# An antibody Fv against bacterial L-rhamnose mutarotase

The target is L-rhamnose mutarotase: MKQAFVMQLKPGCEAQYRQRHDEIWPDLVVLLKDYGIADYHIYLQPQTLQLFAHCSVPDNFDGAALKQEAVMQRWWHSMSPLMATLPGSHEPLSIPLQPMFCLE

The starting Fv, numbered sequentially along each chain: VH: EVQLVESGGGLVRPGRSLRLSCTVSGFTFSDYLMSWVRQAPGKGLEWISFIQSKIYGETKEYAASVKGRFTISRDDSKNIAYLQMNSLKTEDTAVYYCTRYDYKLGGSEYYTVKEVWGQGTTVTVSS VL: DIQMTQSPSSLSASVGDRVTITCRTSQDIYTKLAWYQQKPGKAPKLLIFDASILATGVPSRFSGSGSGTVFTLTISSLQPEDFAAYYCQQSYSSTLTFGQGTRLEIK

Backbone model:
């Protein structure tokens, strides 16, 4: 099933955000694939610096367990200076998006 | 207009229990973090606990001063957050506030934070 | 827990003065710091988040600066309604500790 969400990049962090993902950790890639995440795309709106993301997850996707993984937490910690994050966490602030239309 | 109303405070003896409620009025609450903050008479603010929304895993955290005695929970269908306070001590005497952490992304200000606070409910623990 | 130490603990100033309050943290919290104002008998009000961003509706005479372990709240021209207690709070760790507070009194 599809998930979509919006995150917020801080001003001046565009190039570094892109570079960090170009150099994404192999351990993180393995972790995300092990949880069944596929077709993961992130797009930047360059005027608002919103990051629009979507991916596919399996029906039995355990997002709560993924958030507890040490590799995921280390990645968030490394990225948190570039982004708006949740209080008491390094997880990016995000807004889940509602599906409005699907052309088969 | 989002409003938060705390209830359930009162006078109790040490060792007893109370449950505080934080009722959110207005239409949207379920996707955001809820917190409890207390203030003893004449003292500063002390953060007590938070609970994340379901989409963030409903993660719960507690201040060391209350961990093991207090339990935070939420009922999204009723727009209520709870603080179950067990084994109360005289040191727990305070005004208890609930808060809702809210935020907006995008726009000309990139992101903004809006916090809504209740008026507080008083808990007095004395023999 | 991250220790949050405010200075001064209290101060008196006149209307029109520039006032600075400092918050020091026991470890690097990047910019994950907020400032609150609390008037007697009222709930706290968010002034500044992420070290330097004004919350909606906060007068521009308030400003925040700093990163890492030292942060400041500045009121550029003190007004009578600014008589209050002020608190810093970190949101970097999972326990969202407050500073002990600073009481600002108007002469």
């Amino acid at each position: 099933m599809k998930q979509a969400f919006v995150m917020q990049l801080k001003p001046g962090c565009e190039a570094q955000y892109r570079q960090r993902h170009d150099e994404i950790w192999p351990d993180l890639v393995v972790l995300l694939k092990d949880y069944g995440i596929a077709d993961y795309h992130i797009y930047l709106q360059p005027q608002t610096l919103q990051l629009f993301a979507h991916c596919s997850v399996p029906d039995n996707f355990d997002g709560a367990a993924l958030k507890q993984e040490a590799v995921m937490q280390r990645w968030w910690h490394s990225m948190s200076p570039l982004m708006a994050t949740l209080p008491g966490s390094h997880e990016p602030l995000s807004i889940p998006l509602q599906p409005m239309f699907c052309l088969e | 207009e989002v409003q938060l109303v705390e209830s359930g405070g009162g006078l109790v003896r040490p060792g007893r229990s109370l449950r505080l409620s934080c009722t959110v009025s207005g239409f949207t609450f379920s996707d955001y973090l809820m917190s409890w903050v207390r203030q003893a008479p004449g003292k500063g603010l002390e953060w007590i606990s938070f609970i994340q929304s379901k989409i963030y895993g409903e993660t719960k955290e507690y201040a060391a001063s209350v961990k093991g005695r207090f339990t935070i929970s939420r009922d999204d269908s009723k727009n209520i957050a709870y603080l179950q306070m067990n084994s109360l001590k005289t040191e727990d005497t305070a005004v208890y506030y609930c808060t809702r952490y809210d935020y907006k992304l995008g726009g000309s200000e990139y992101y903004t934070v809006k916090e809504v606070w209740g008026q507080g409910t008083t808990v007095t623990v004395s023999s | 827990d991250i220790q949050m130490t405010q200075s001064p603990s209290s101060l008196s100033a006149s209307v029109g003065d520039r006032v600075t309050i400092t918050c020091r943290t026991s470890q690097d919290i990047y910019t994950k710091l907020a400032w609150y104002q609390q008037k007697p008998g009222k709930a706290p009000k968010l002034l500044i988040f992420d070290a330097s961003i004004l919350a909606t509706g906060v007068p521009s005479r308030f400003s925040g600066s700093g990163s890492g372990t030292v942060f400041t709240l500045t009121i550029s021209s003190l007004q009578p309604e600014d008589f209050a207690a002020y608190y810093c709070q970190q949101s970097y760790s999972s326990t969202l500790t407050f500073g002990q507070g600073t009481r600002l009194e108007i002469k």

All structures and binding effects described here come from computed models of the complex, not from measurement.

## Heavy CDR3 and light CDR1

In the first trial, heavy G106Q + light K32T likely disfavors complex formation, and strongly. In the parent sequence, the backbone of heavy G106 hydrogen-bonds to target Q8, while light K32 hydrogen-bonds to target T85 and sits near the like charge of target K10. The variant cannot be placed reliably, so neither substitution can be singled out.

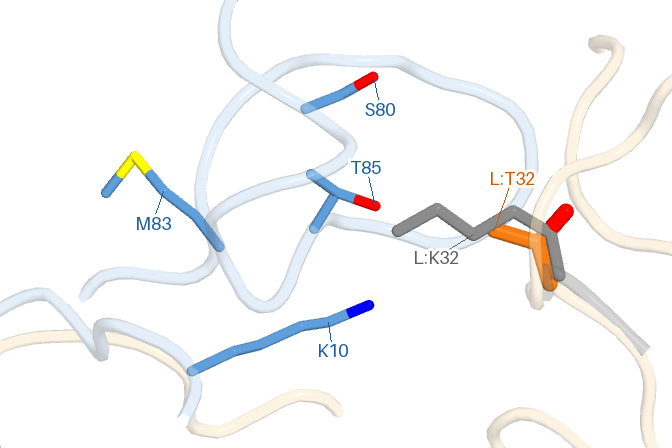
Light K32T laid onto the parent's pose, with the old side chain gray, the new one orange, and target K10, S80, M83 and T85 blue. Dashes in these pictures mark polar contacts in a single prediction; the text goes by what most predictions agree on, which may be fewer bonds.

Per the model, heavy Y103F + light K32R probably enhances recognition of the target. Heavy F103 gives up the hydrogen bond to the target S94 backbone but still rests against target L93 and I95. Light R32 keeps the bond to target T85 and adds backbone partners at target L86 and S89, as suits a guanidinium group with several donors. Either change could be responsible, and both enter the parent sequence.

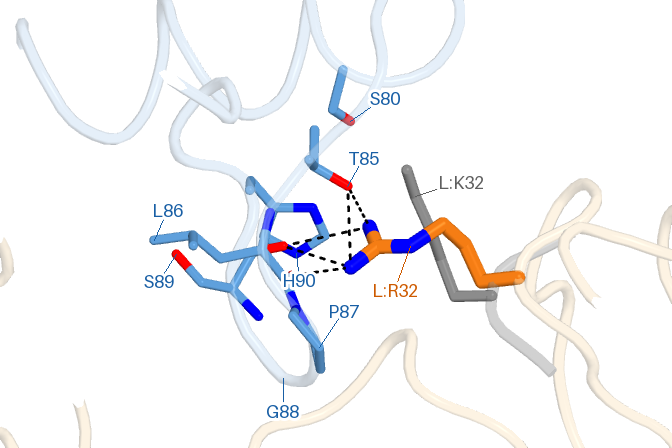
Light K32R with target S80 and the loop from T85 to H90.

When heavy F103K + G106V is introduced, predicted binding is greatly weakened, and no dependable pose emerges. Lysine brings a charge to the nonpolar target L93 and I95, and valine restricts a backbone that bonded to target Q8. Either could be disruptive.

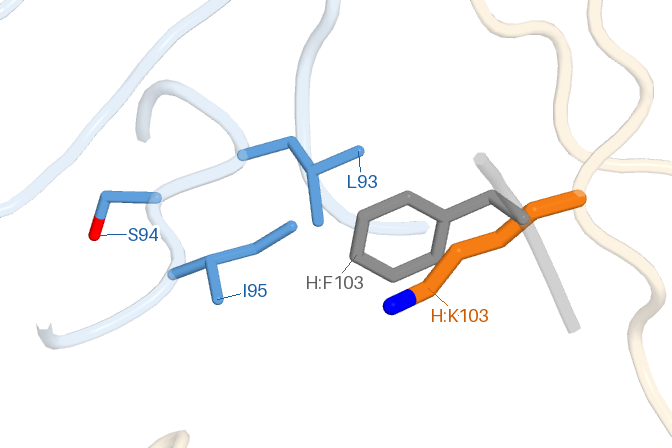
Heavy F103K with target L93, S94 and I95.

In simulations, the heavy Y101I + heavy L105S + light T31I variant is predicted to bind far less favorably than the parent sequence. Heavy Y101 had covered target P87, heavy L105 had lain against target V6, M7, Q8 and I95, and light T31 had hydrogen-bonded to target K10. Smaller side chains and a missing hydroxyl plausibly undo these contacts, though the pose is too uncertain to tell.

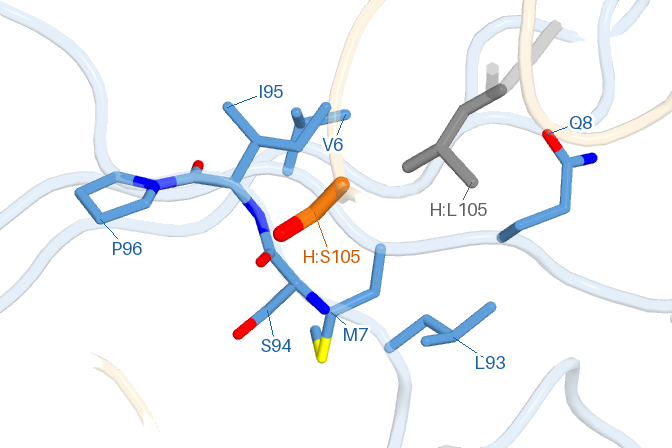
Heavy L105S laid onto the parent's pose, with target V6, M7, Q8 and L93 to P96.

Heavy F103Y + G106F likely disfavors complex formation by a wide margin. The restored tyrosine reaches target L93 but not I95, and heavy F106 makes no lasting contact in place of glycine's bond to target Q8. Heavy L105 and Y111 also lose target V6 and L93, respectively. Since the starting design accommodates tyrosine at heavy 103, I suspect the bulk at 106.

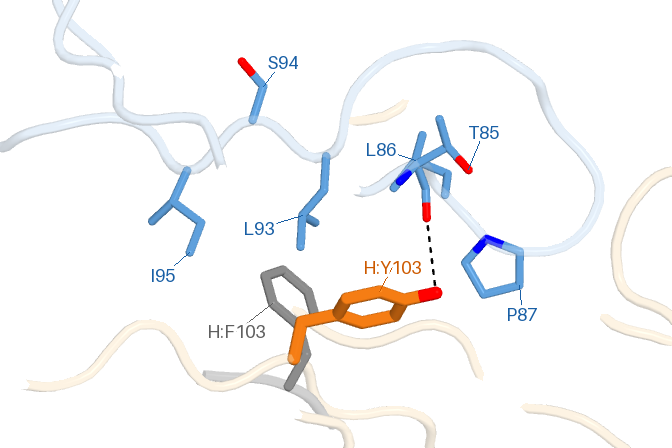
Heavy F103Y with target T85 to P87 and L93 to I95.

## Heavy CDR2 and the light-chain loops

Per the model, heavy Y56H probably improves recognition. Tyrosine lay against target L86 and E91 and hydrogen-bonded to S94, whereas histidine retains only L86 here, although later models show it bonding to the S94 backbone. The smaller ring may fit more easily, but the contacts do not explain the gain. Heavy H56 joins the parent sequence.

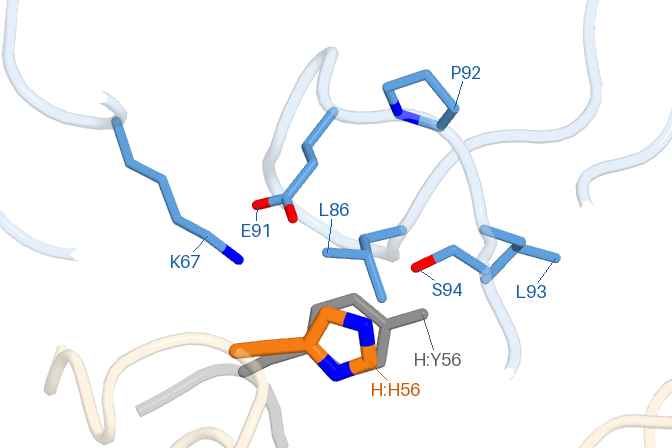
Heavy Y56H with target K67, L86 and E91 to S94.

With heavy I55P + light Y92Q + light S93Y, predicted binding is weakened. Heavy P55 keeps the backbone bond to target K67 but loses isoleucine's contact with target P96. Light Q92 trades a hydrogen bond to target H77 and ring packing against H90 for a hydrogen bond to H90. Light Y93, like the serine, only grazes target G88. Lost packing in either chain may account for the result.

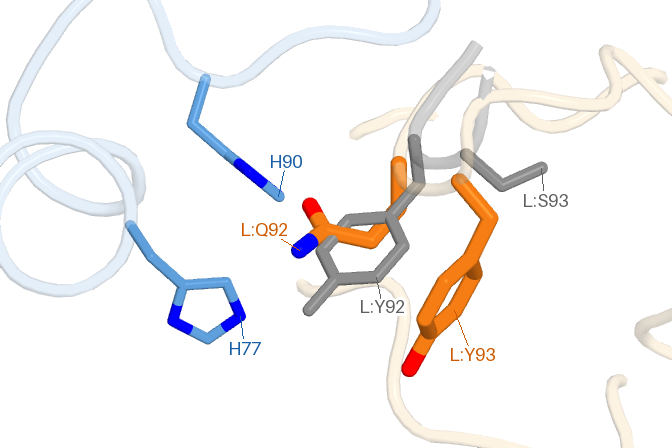
Light Y92Q and S93Y with target H77 and H90.

The light T31D variant is predicted to bind less favorably than the parent sequence. A hydrogen bond to target K10 becomes a salt bridge, which looks attractive on paper. However, light D50 already pairs with that lysine, so a second carboxylate may not repay the cost of shedding its water.

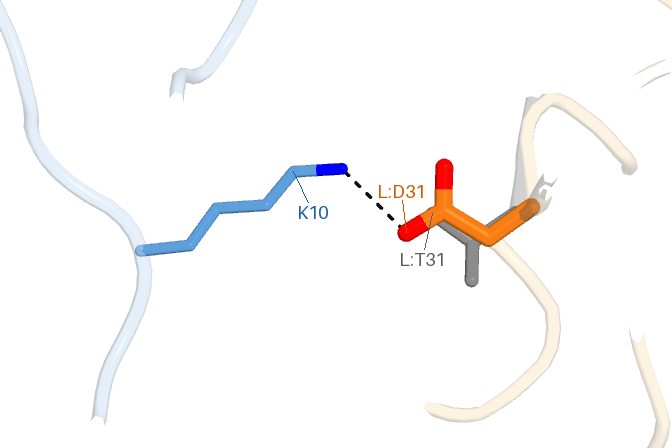
Light T31D with target K10.

Heavy H56K likely disfavors complex formation severely. Histidine rested against target L86, but with lysine the model finds no convincing arrangement. Both tyrosine and histidine are accommodated, suggesting that this site prefers a ring to a flexible cation.

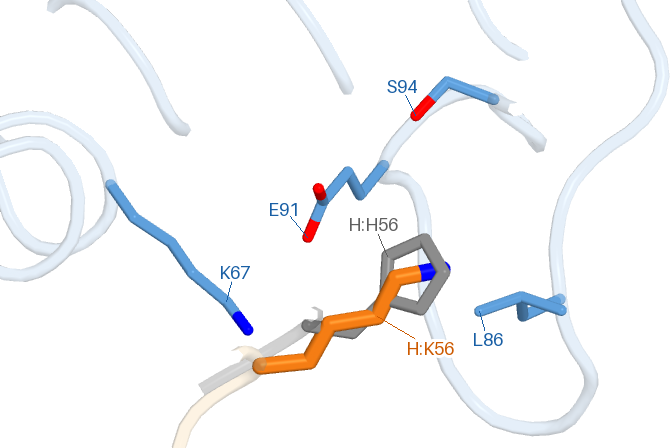
Heavy H56K with target K67, L86, E91 and S94.

## The two CDR3 loops

Per the model, heavy G106S probably impairs recognition. The backbone hydrogen bond moves from target Q8 to Q50, while heavy L105 loses target M7 and heavy Y110 loses its backbone bond to Q8. Even a small side chain seems to shift this loop, consistent with the poor predictions for variants carrying glutamine, valine or phenylalanine here.

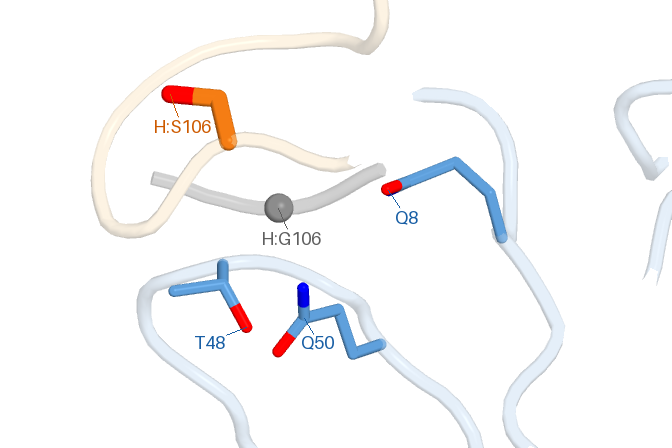
Heavy G106S with target Q8, T48 and Q50.

When heavy F103L is introduced, modelled binding is weakened. Phenylalanine spans target L93, S94 and I95, but leucine reaches only L93. Heavy L105 loses target M7, and heavy Y110 leaves target Q8 for T48 and L49. The ring apparently both covers the patch and steadies the loop.

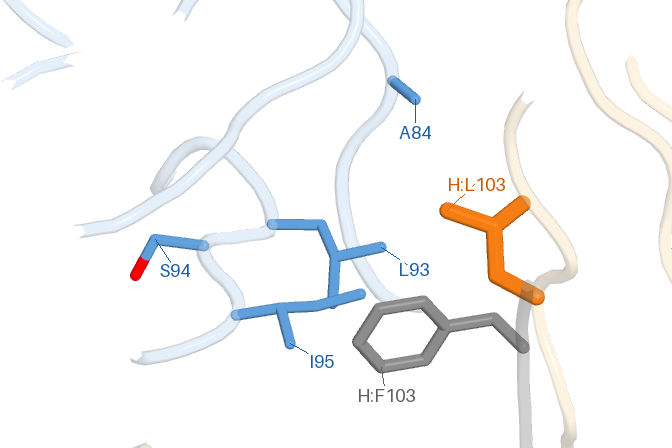
Heavy F103L with target A84 and L93 to I95.

From simulations of the complex, the light S91T variant is expected to bind less favorably than the parent sequence. It preserves the contact with target P87 and the backbone-to-backbone bond with G88, and heavy H56 even gains contact with target E91. The contacts offer no explanation, though the added methyl may crowd this close approach.

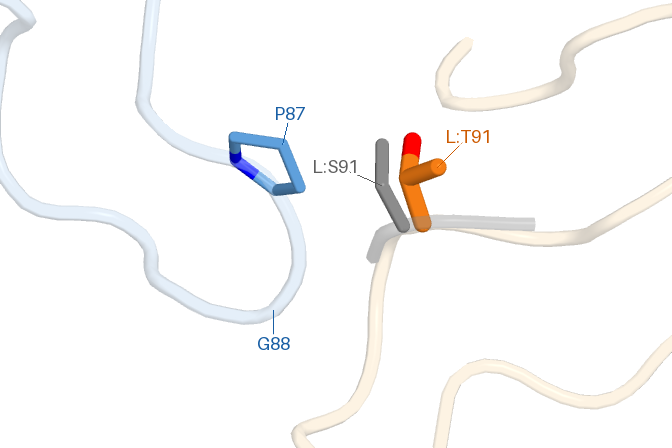
Light S91T with target P87 and G88.

## Around target L86, H90 and Q8

Heavy Q52M + light T31D + light Y92W likely favors complex formation. Heavy M52 settles against target L86, which glutamine only brushed, and heavy Y101 and F103 now reach L86 too. Light W92 replaces tyrosine's hydrogen bond to target H77 with packing across H77, S80 and H90, plus a backbone bond to H90. Light D31 forms its salt bridge with target K10.

Meanwhile, light R32 loses its bonds to the target L86 and S89 backbone, and heavy Y110 loses its bond to target Q8 while gaining contact with T48. Because light T31D alone is predicted to be unfavorable, the new packing is the likelier source of the gain, but methionine and tryptophan cannot be separated. All three substitutions enter the parent sequence.

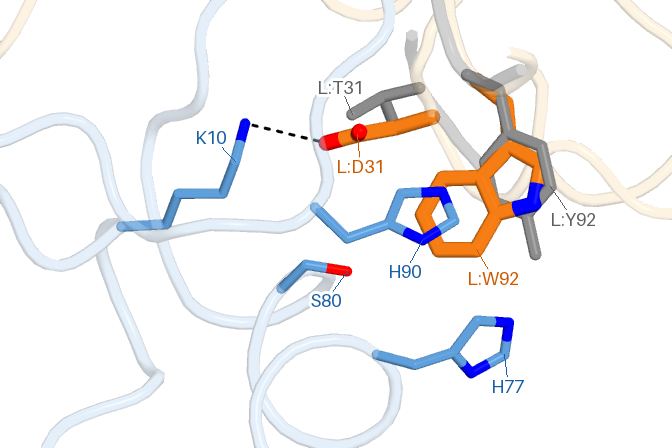
Light Y92W and T31D with target K10, H77, S80 and H90.

Per the model, heavy L105D + Y111R probably impairs recognition sharply. Leucine lay against target M7, Q8 and I95, whereas aspartate only skims V6, Q50 and I95. Arginine keeps target Q8 but lacks tyrosine's contacts with A84 and L93. Heavy F103 slips from target L86 and I95 toward A84, and heavy G106 loses its bond to Q8. Charged groups seem poorly suited to this largely nonpolar surface.

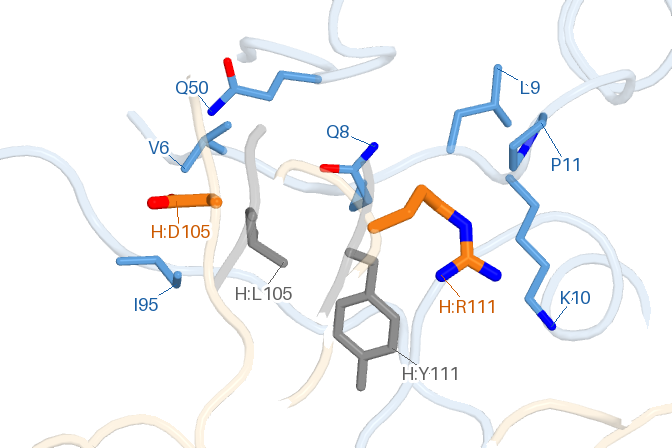
Heavy Y111R and L105D with target V6, Q8 to P11, Q50 and I95.

When heavy M52I + Y101L + F103V is introduced, predicted binding is much weakened. Heavy I52 still meets target L86, but heavy L101 and V103 both lose it, retaining only P87 and L93, respectively. Target I95 loses its contact with heavy 103, and heavy H56 loses its bond to the target S94 backbone. All three replacements are hydrophobic, so size and shape probably matter as well.

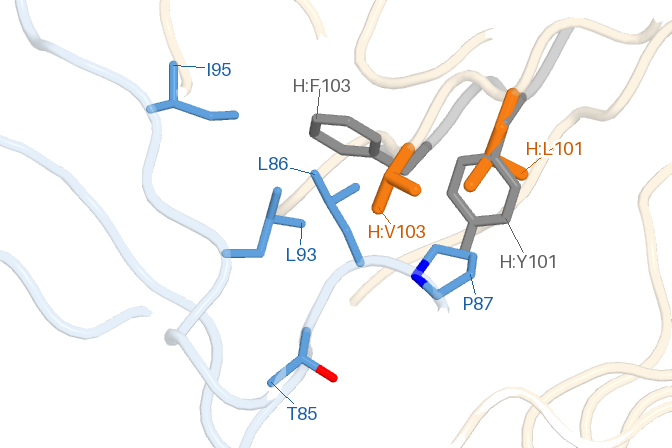
Heavy F103V and Y101L with target T85 to P87, L93 and I95.

## The whole interface

The best design carries heavy Q52M + Y56H + Y103F and light T31D + K32R + Y92W. Its interface is confidently modelled, and it is predicted to bind far better than the starting Fv.

Its sequence is: VH: EVQLVESGGGLVRPGRSLRLSCTVSGFTFSDYLMSWVRQAPGKGLEWISFIMSKIHGETKEYAASVKGRFTISRDDSKNIAYLQMNSLKTEDTAVYYCTRYDFKLGGSEYYTVKEVWGQGTTVTVSS VL: DIQMTQSPSSLSASVGDRVTITCRTSQDIYDRLAWYQQKPGKAPKLLIFDASILATGVPSRFSGSGSGTVFTLTISSLQPEDFAAYYCQQSWSSTLTFGQGTRLEIK

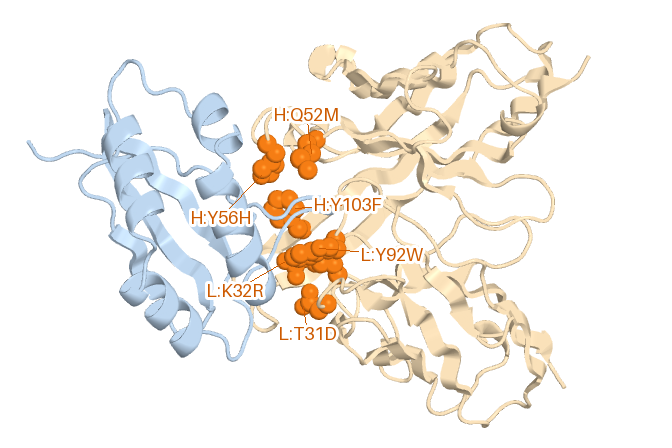
The final complex, with the target pale blue, the binder pale orange, and side chains that differ from the start as orange spheres.

The predictions favor broad nonpolar coverage of target L86, P87, L93 and I95, supplied by aromatic rings at heavy 101, 103 and 111, with methionine at heavy 52 and histidine at heavy 56. Beside target M7 and Q8, they favor leucine at heavy 105 and glycine at heavy 106.

On the light chain, the favored combination is a small serine at 91 against target P87 and G88, a large aromatic at 92 over target H77 and H90, and arginine at 32 bonding to target T85 and nearby backbone. Target K10 pairs with light D50 and D31, although adding the second acid is predicted to be unfavorable on its own.

The models argue against any of the tested side chains at heavy 106, smaller aliphatics in place of the heavy CDR3 rings, and new charges against the nonpolar surface.